Designing a nanobody against an antibiotic biosynthesis monooxygenase

The target was the antibiotic biosynthesis monooxygenase from Candidatus Aeolococcus gillhamiae.

Target sequence: MAVAFLFEAEGADGSQYDEVMRGIGRAELDSDTPEGIISHIAGPTATGWRVVDVWESEEQAGRFYGSESFQKAASILPAMQQHSWQLHRLETYKAVRATGA

Starting nanobody, numbered sequentially along the chain: EVQLVESGGGLVQAGGSLRLSCAASGSLSKIVAMRWYRQAPGKQRELVASIWSDGYKDYVDSVKGRFTISRDNAENTLYLQMNSLKPEDTAVYYCWDVPYDDFFESYWGQGTQVTVSS

This is the structural model for those sequences.
């Protein structure tokens, strides 16, 4: 069952996010993706940073977020709020990716 | 909120055995993984063993074949059976749960001291 996660970190910024992404080998858009991730959306909020991930299953999400490599990389972030929910419907209409100039 | 309490440490001769326990206090939540860490004097904490929710087990090379991680699903209690103990295993041992509803929660309790004499 596909699952979505919302993470929010008050006081976090894009440089901390970029550091986490480097720590898990995802600094580039085409770098290694975790098994089972469907979508990753990240950006600033008025007071911090927000990420939404969509996974094929809870088990795959847990394998990634519970991994020691992710835990180490994410340790630089301020306190995180976490919410998740099962998806009733998932539709993707248009893929956007950065390619050459 | 889950609080973890380690027990079962002590002083033991090289070649001996100890069984560590980690009991949860408070409400239990879905657990992704349960782990044992250790910290020797002057060293960083290191991962010793993990057991995932599907029963998969993983160990650091230095303890493979000597240590066994297990859990009692009915009581959500984590164990570490430590056999053929060596002086190098001397450390404070900590347990850690990775709960599904808060991957970023971090807590290091008092731990349990294991001392292996030669």
């Amino acid at each position: 069952m596909a699952v979505a996660f919302l993470f929010e970190a008050e006081g976090a910024d894009g440089s901390q996010y970029d550091e986490v992404m480097r720590g898990i080998g995802r600094a580039e858009l085409d770098s290694d993706t975790p098994e089972g991730i469907i979508s990753h959306i990240a950006g600033p909020t008025a007071t911090g940073w927000r990420v939404v991930d969509v996974w094929e299953s809870e088990e795959q999400a847990g394998r990634f977020y519970g991994s020691e490599s992710f835990q180490k990389a994410a340790s630089i972030l301020p306190a995180m709020q976490q919410h998740s929910w099962q998806l009733h419907r998932l539709e993707t209409y248009k893929a956007v990716r950065a390619t050459g100039a | 909120e889950v609080q973890l309490v380690e027990s079962g440490g002590g002083l033991v001769q090289a070649g001996g055995s100890l069984r560590l326990s980690c009991a949860a206090s408070g409400s239990l939540s879905k657990i992704v993984a349960m782990r044992w860490y250790r910290q020797a004097p002057g060293k960083q904490r290191e991962l010793v063993a993990s057991i995932w929710s599907d029963g998969y087990k993983d160990y650091v090379d230095s303890v493979k074949g000597r240590f066994t991680i297990s859990r009692d699903n009915a009581e959500n209690t984590l164990y570490l059976q430590m056999n053929s103990l060596k002086p190098e295993d001397t450390a404070v041992y900590y347990c850690w749960d990775v709960p599904y509803d808060d991957f970023f929660e971090s807590y290091w309790g008092q731990g349990t001291q294991v001392t292996v004499s030669s």

Every structure and change in binding described here is a computer model's prediction, not an experimental observation.

Let's begin with A33V, in the nanobody's CDR1, which ranked better than the starting design. Alanine had made no steady contact with the target, whereas valine packed against the target's G66. Glycine leaves an exposed patch on a helix, and a small branched side chain probably covered it well. This design became the baseline.

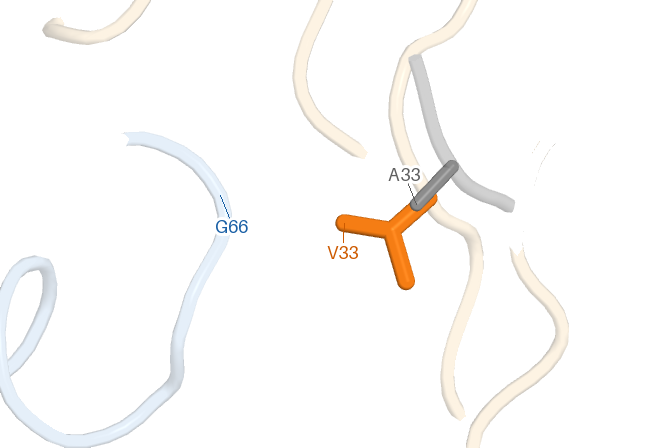
A33V beside target G66, with the old side chain in gray, the new one in orange and the target's residues in blue. Here and below, any dashes link polar atoms that lie close in one sampled model; some don't hold up in repeat predictions, and the text doesn't count them.

Trial 2, D54E in CDR2, ranked worse. Aspartate had formed a salt bridge with the target's R63 while sitting near the like charge of target E59. Glutamate kept the bridge and avoided that close approach, so the contacts don't explain the loss. The baseline kept D54.

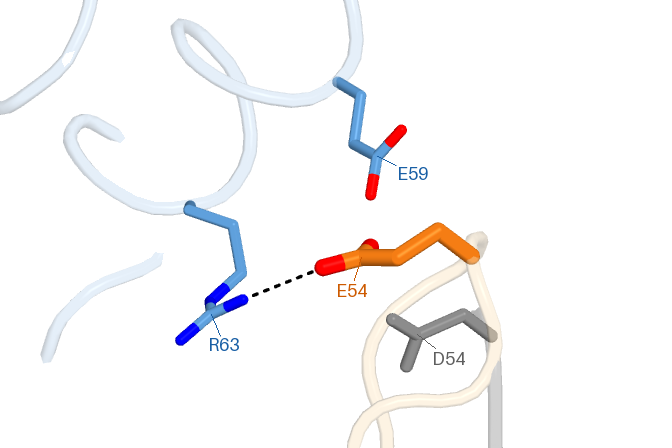
D54E with target E59 and R63.

Moving to CDR3, F104Y also ranked worse. Phenylalanine had nestled among the target's F7, F70, A74 and M80, and tyrosine retained only the contact with A74. A hydroxyl is costly to bury without a hydrogen-bonding partner, which may be why it suited this oily pocket poorly.

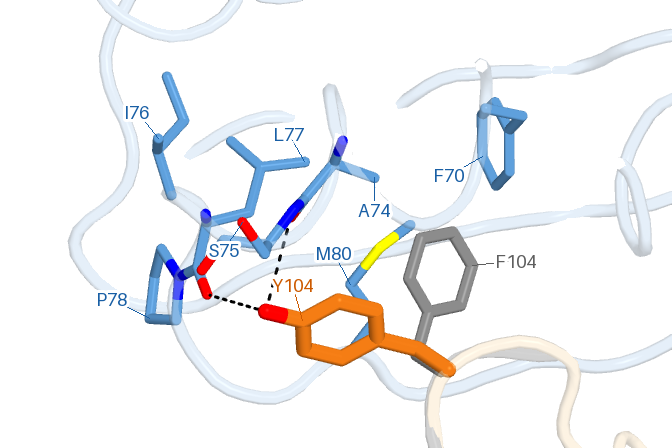
F104Y among target residues including F70, A74, L77 and M80.

Trial 4 combined R35Y/D54S/Y100D/D101Y and ranked far worse. The model could no longer place the nanobody reliably, so we can only ask what was at stake. In the baseline, R35 in CDR1 hydrogen-bonded to the backbone of target G66 and touched E68, while D54 paired with target R63. In CDR3, Y100 lay against target F5 and E58, with a backbone hydrogen bond to Q82, which D101 only grazed. An aspartate near E58 might have been repelled, but no single mutation could be blamed.

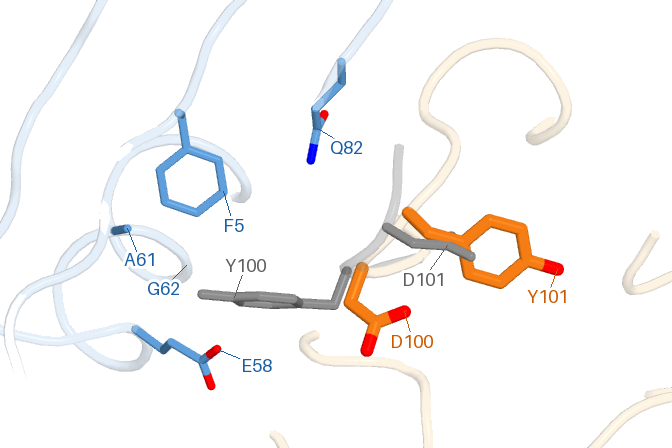
Y100D and D101Y, laid onto the earlier design's pose, with target F5, E58 and Q82.

With R35H alone, the ranking hardly moved. Histidine preserved the hydrogen bond to the target's G66 backbone but gave up the packing on E68. Elsewhere, the nanobody's V98 settled against target G66 and Q71, its Y100 gained a hydrogen bond to target E58, and its D54 no longer crowded target E59. Gains and losses may have cancelled, and the baseline retained arginine.

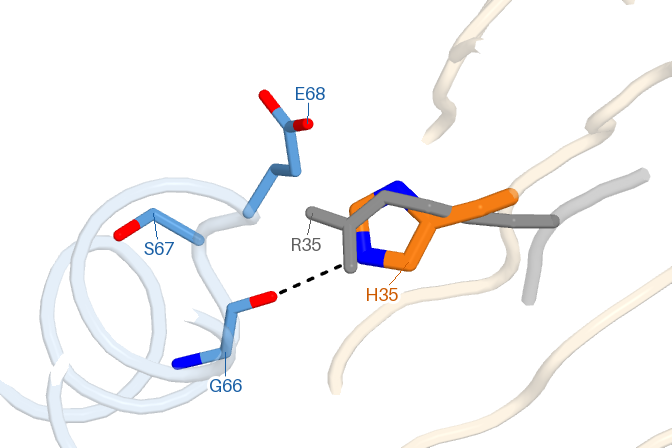
R35H beside target G66, S67 and E68.

Next came F103M, in CDR3, and it ranked worse. The phenylalanine ring had touched the target's F5, F7, G62, Y65 and Q82, while its backbone hydrogen-bonded to Q71 and Q82. Methionine held those hydrogen bonds but packed only on F5 and Y65. The nanobody's D54 again eased away from target E59, yet this apparently did not make up for the lost packing.

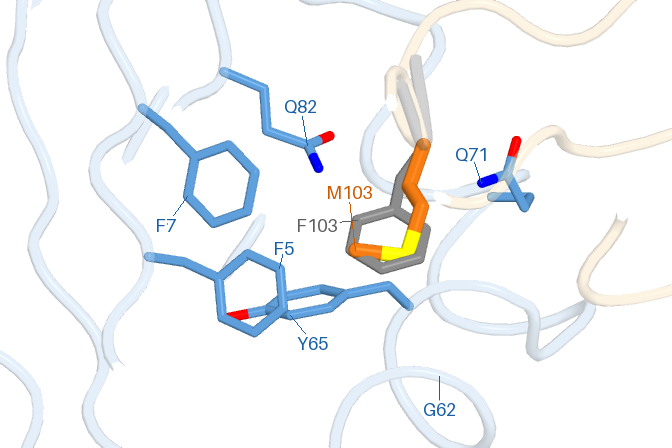
F103M among target F5, F7, G62, Y65, Q71 and Q82.

F103L, in trial 7, likewise ranked worse than the baseline. Leucine preserved more, keeping the backbone hydrogen bonds and all the packing partners except target G62. Taken together, the two trials suggested that being hydrophobic was not enough here: a broad, flat ring seemed the better match for this aromatic pocket.

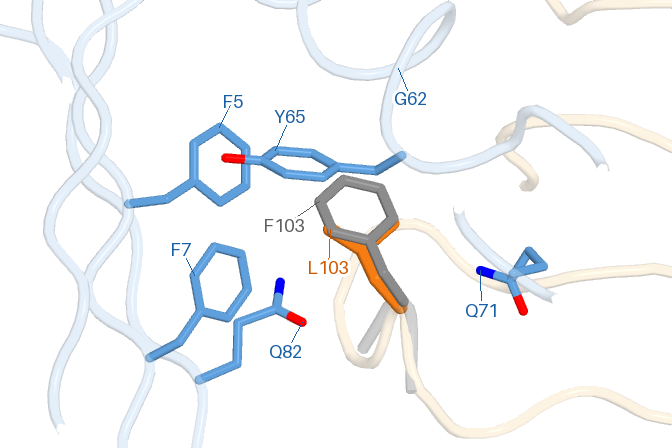
F103L with target F5, F7, G62, Y65, Q71 and Q82.

One position earlier in CDR3, D102N ranked better. Aspartate had only brushed the target's M80 and Q82, while asparagine made a hydrogen bond to the M80 backbone. An amide is about the same size as the carboxylate it replaced, but it can donate a hydrogen bond and is cheaper to shield from water. Either could have helped, and N102 joined V33 in the baseline.

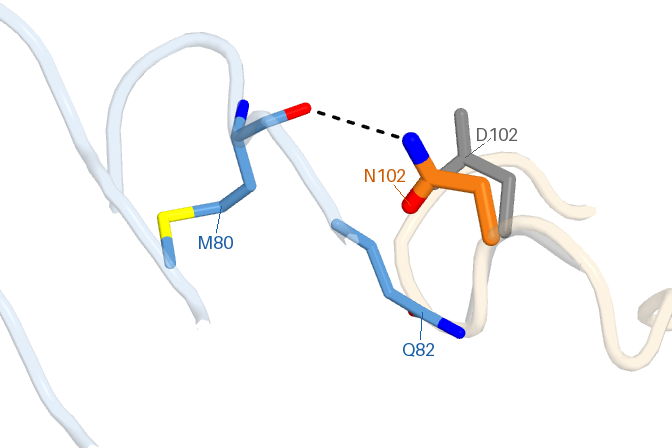
D102N next to target M80 and Q82.

In trial 9, V32I/V33I/V98D/S106D ranked far worse, and no dependable binding pose emerged. The baseline's two CDR1 valines had rested on the target's G62 and G66. In CDR3, V98 had lightly touched target G66 and Q71, and S106 had skimmed Q71. Extra bulk against the helix or new charges at the interface could have been responsible, but the trial could not separate them.

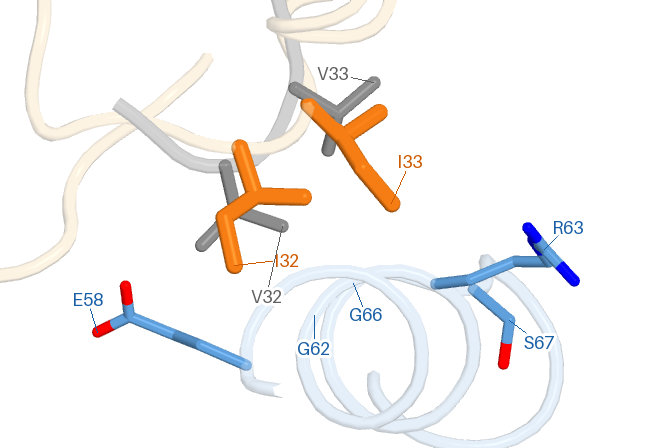
V32I and V33I, laid onto the earlier design's pose, near target G62, R63 and G66.

V32L by itself ranked about level with the baseline. Leucine still covered the target's G62 and now reached G66, and the nanobody's V98 gained packing on target Q71. So there was room for a longer side chain, although the added contact brought no clear predicted benefit. Valine stayed in the baseline.

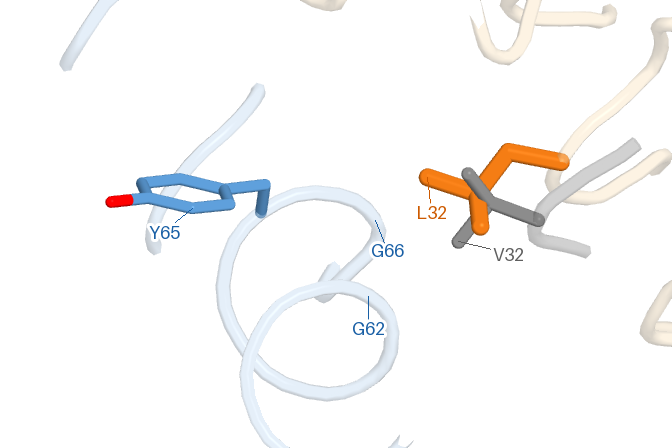
V32L against target G62, Y65 and G66.

Back in CDR3, Y100K ranked better. Tyrosine had packed on the target's E58; lysine gave that up but kept the backbone hydrogen bond to target Q82. Meanwhile, the nanobody's Y56 came to rest on target R63. A positive charge may have suited the neighborhood of target E58 and E59, though no salt bridge appeared, so that remains an inference. K100 was carried forward.

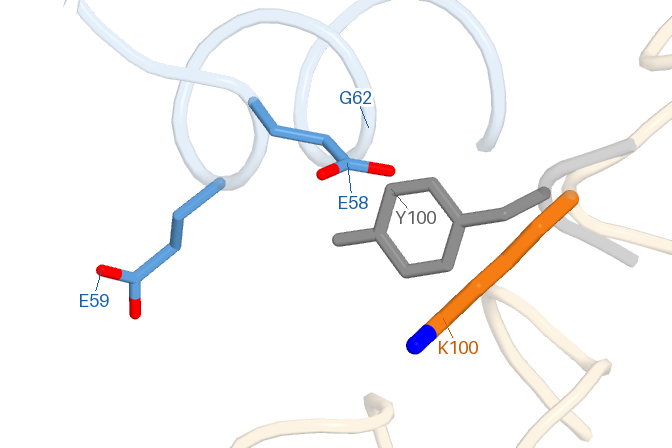
Y100K near target E58, E59 and G62.

For N102P, in trial 12, the ranking was far worse. Asparagine had supplied the hydrogen bond to the target's M80 backbone, and with proline the model found no trustworthy pose. The earlier aspartate had also lacked that bond and still docked, so its loss was probably not the whole story. Proline restricts the backbone and may have distorted the loop that presents the nanobody's F103 and F104.

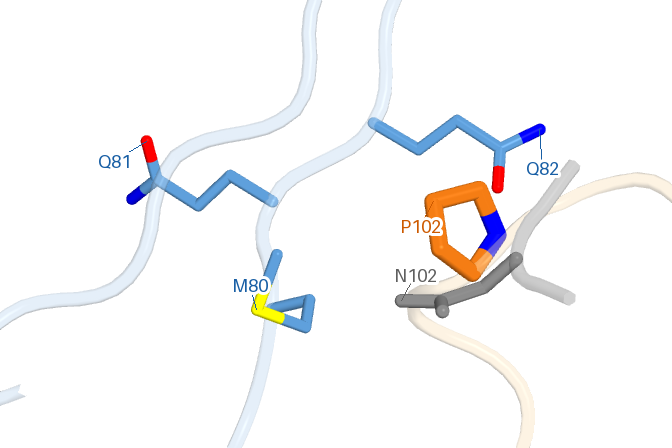
N102P, laid onto the earlier design's pose, beside target M80, Q81 and Q82.

Trial 13 brought together K30D/V32L/Y56L/D101S and ranked better. Position 30, in CDR1, had no steady target contact before or after, although its lysine had paired with target E58 in the starting design. L32 packed on target G62 as valine had, L56 in CDR2 took over the tyrosine's contact with target R63, and S101, like the aspartate, scarcely reached target Q82. The nanobody's R35 lost its packing on target E68. These contacts don't account for the gain, and V32L alone had been neutral on an earlier baseline. All four mutations entered the baseline with the credit unassigned.

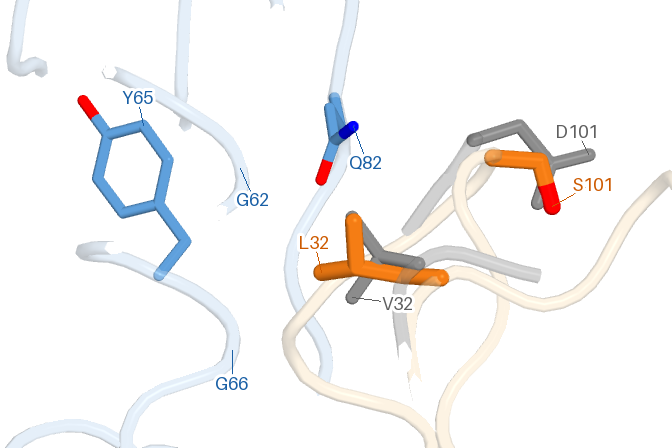
V32L and D101S with target G62, Y65, G66 and Q82.

L56V then left the ranking essentially unchanged. Leucine had leaned on the target's R63, and the shorter valine hardly reached it. That contact therefore seemed to contribute little, and the baseline kept L56.

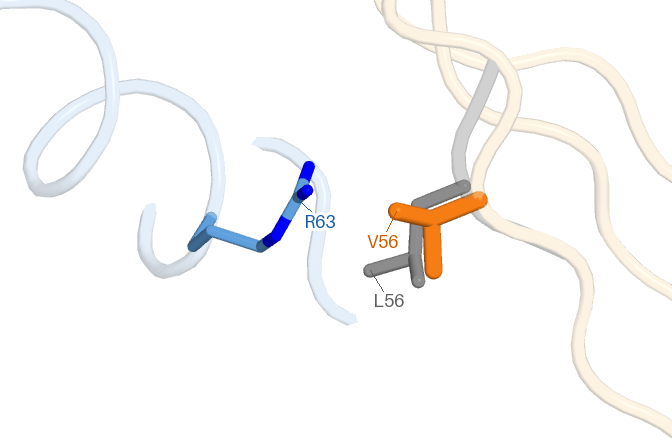
L56V beside target R63.

The combination D54I/S101N/F104Y/S106T, in trial 15, ranked far worse. Isoleucine replaced the aspartate's like-charge encounter with target E59 by packing against it, while the nanobody's L56 lost contact with target R63. Positions 101 and 106 remained marginal, just grazing target Q82 and Q71 respectively. This time Y104 kept all of the phenylalanine's partners, namely target F7, F70, A74, L77 and M80. Its hydroxyl was a suspect, since F104Y alone had ranked worse, but the size of this loss could not be pinned on it.

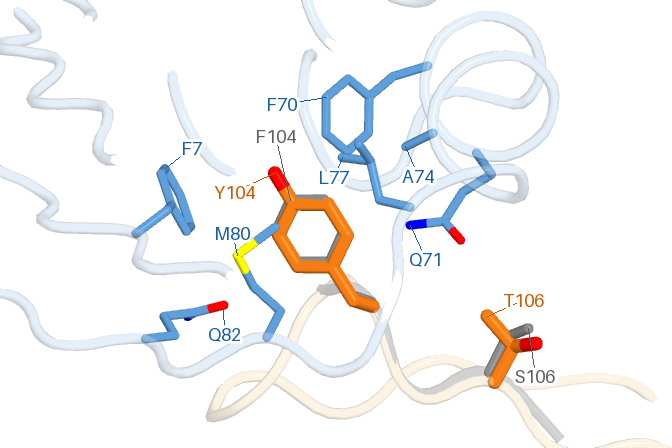
F104Y and S106T with target residues including F7, F70, Q71, A74, L77 and M80.

W52R, in CDR2, ranked far worse as well. Tryptophan had lain across the target's R63 and G66. Arginine gained a salt bridge with target E59 and still touched R63, but it lost G66 and brought its positive charge close to that of R63. The nanobody's L56 also came off R63, while its R35 regained target E68. The new salt bridge apparently could not pay for the repulsion and the missing ring.

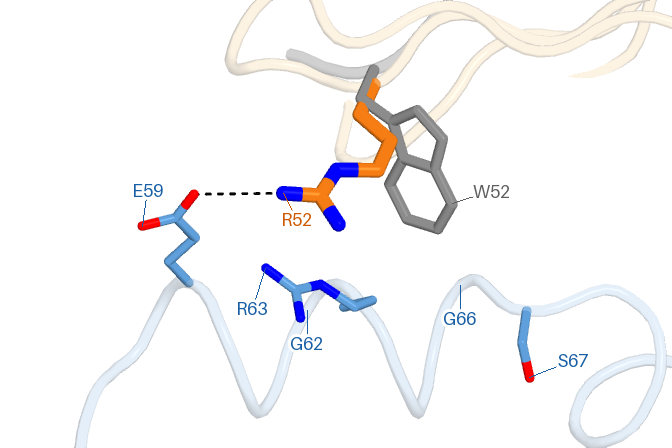
W52R with target E59, G62, R63, G66 and S67.

That left the design from trial 13 as the best overall. It carried K30D/V32L/A33V/Y56L/Y100K/D101S/D102N, ranked far better than the start, and had a confidently predicted interface.

Final sequence: EVQLVESGGGLVQAGGSLRLSCAASGSLSDILVMRWYRQAPGKQRELVASIWSDGLKDYVDSVKGRFTISRDNAENTLYLQMNSLKPEDTAVYYCWDVPKSNFFESYWGQGTQVTVSS

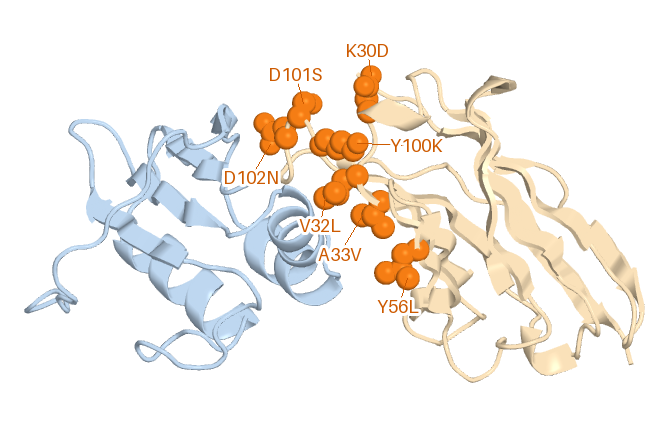
The final complex, with the target in pale blue, the nanobody in pale orange and side chains that differ from the start as orange spheres.

So what does this target want from a binder? The predictions favored two phenylalanines in CDR3: F103 against the target's F5, F7 and Y65, and F104 in the pocket of target F7, F70, A74, L77 and M80. Around them, they favored a hydrogen-bond donor at 102 for the target's M80 backbone, and lysine over tyrosine at 100. The backbones of nanobody residues 100 and 103 held target Q82, with 103 also bonding to Q71.

Along the target's helical face at G62, R63 and G66, the predictions favored valine over alanine at nanobody position 33, tryptophan over arginine at 52, and aspartate over glutamate at 54. They accepted valine or leucine at 32 and 56, and arginine or histidine at 35 as a partner for the target's G66 backbone. The nanobody's Y37 and L47 met target E68, and its W96 met Q71, though none of these was tested.

The changes to avoid, on these predictions, were a non-aromatic side chain at nanobody position 103, a hydroxyl on the ring at 104, proline at 102, and a positive charge at 52 beside the target's R63.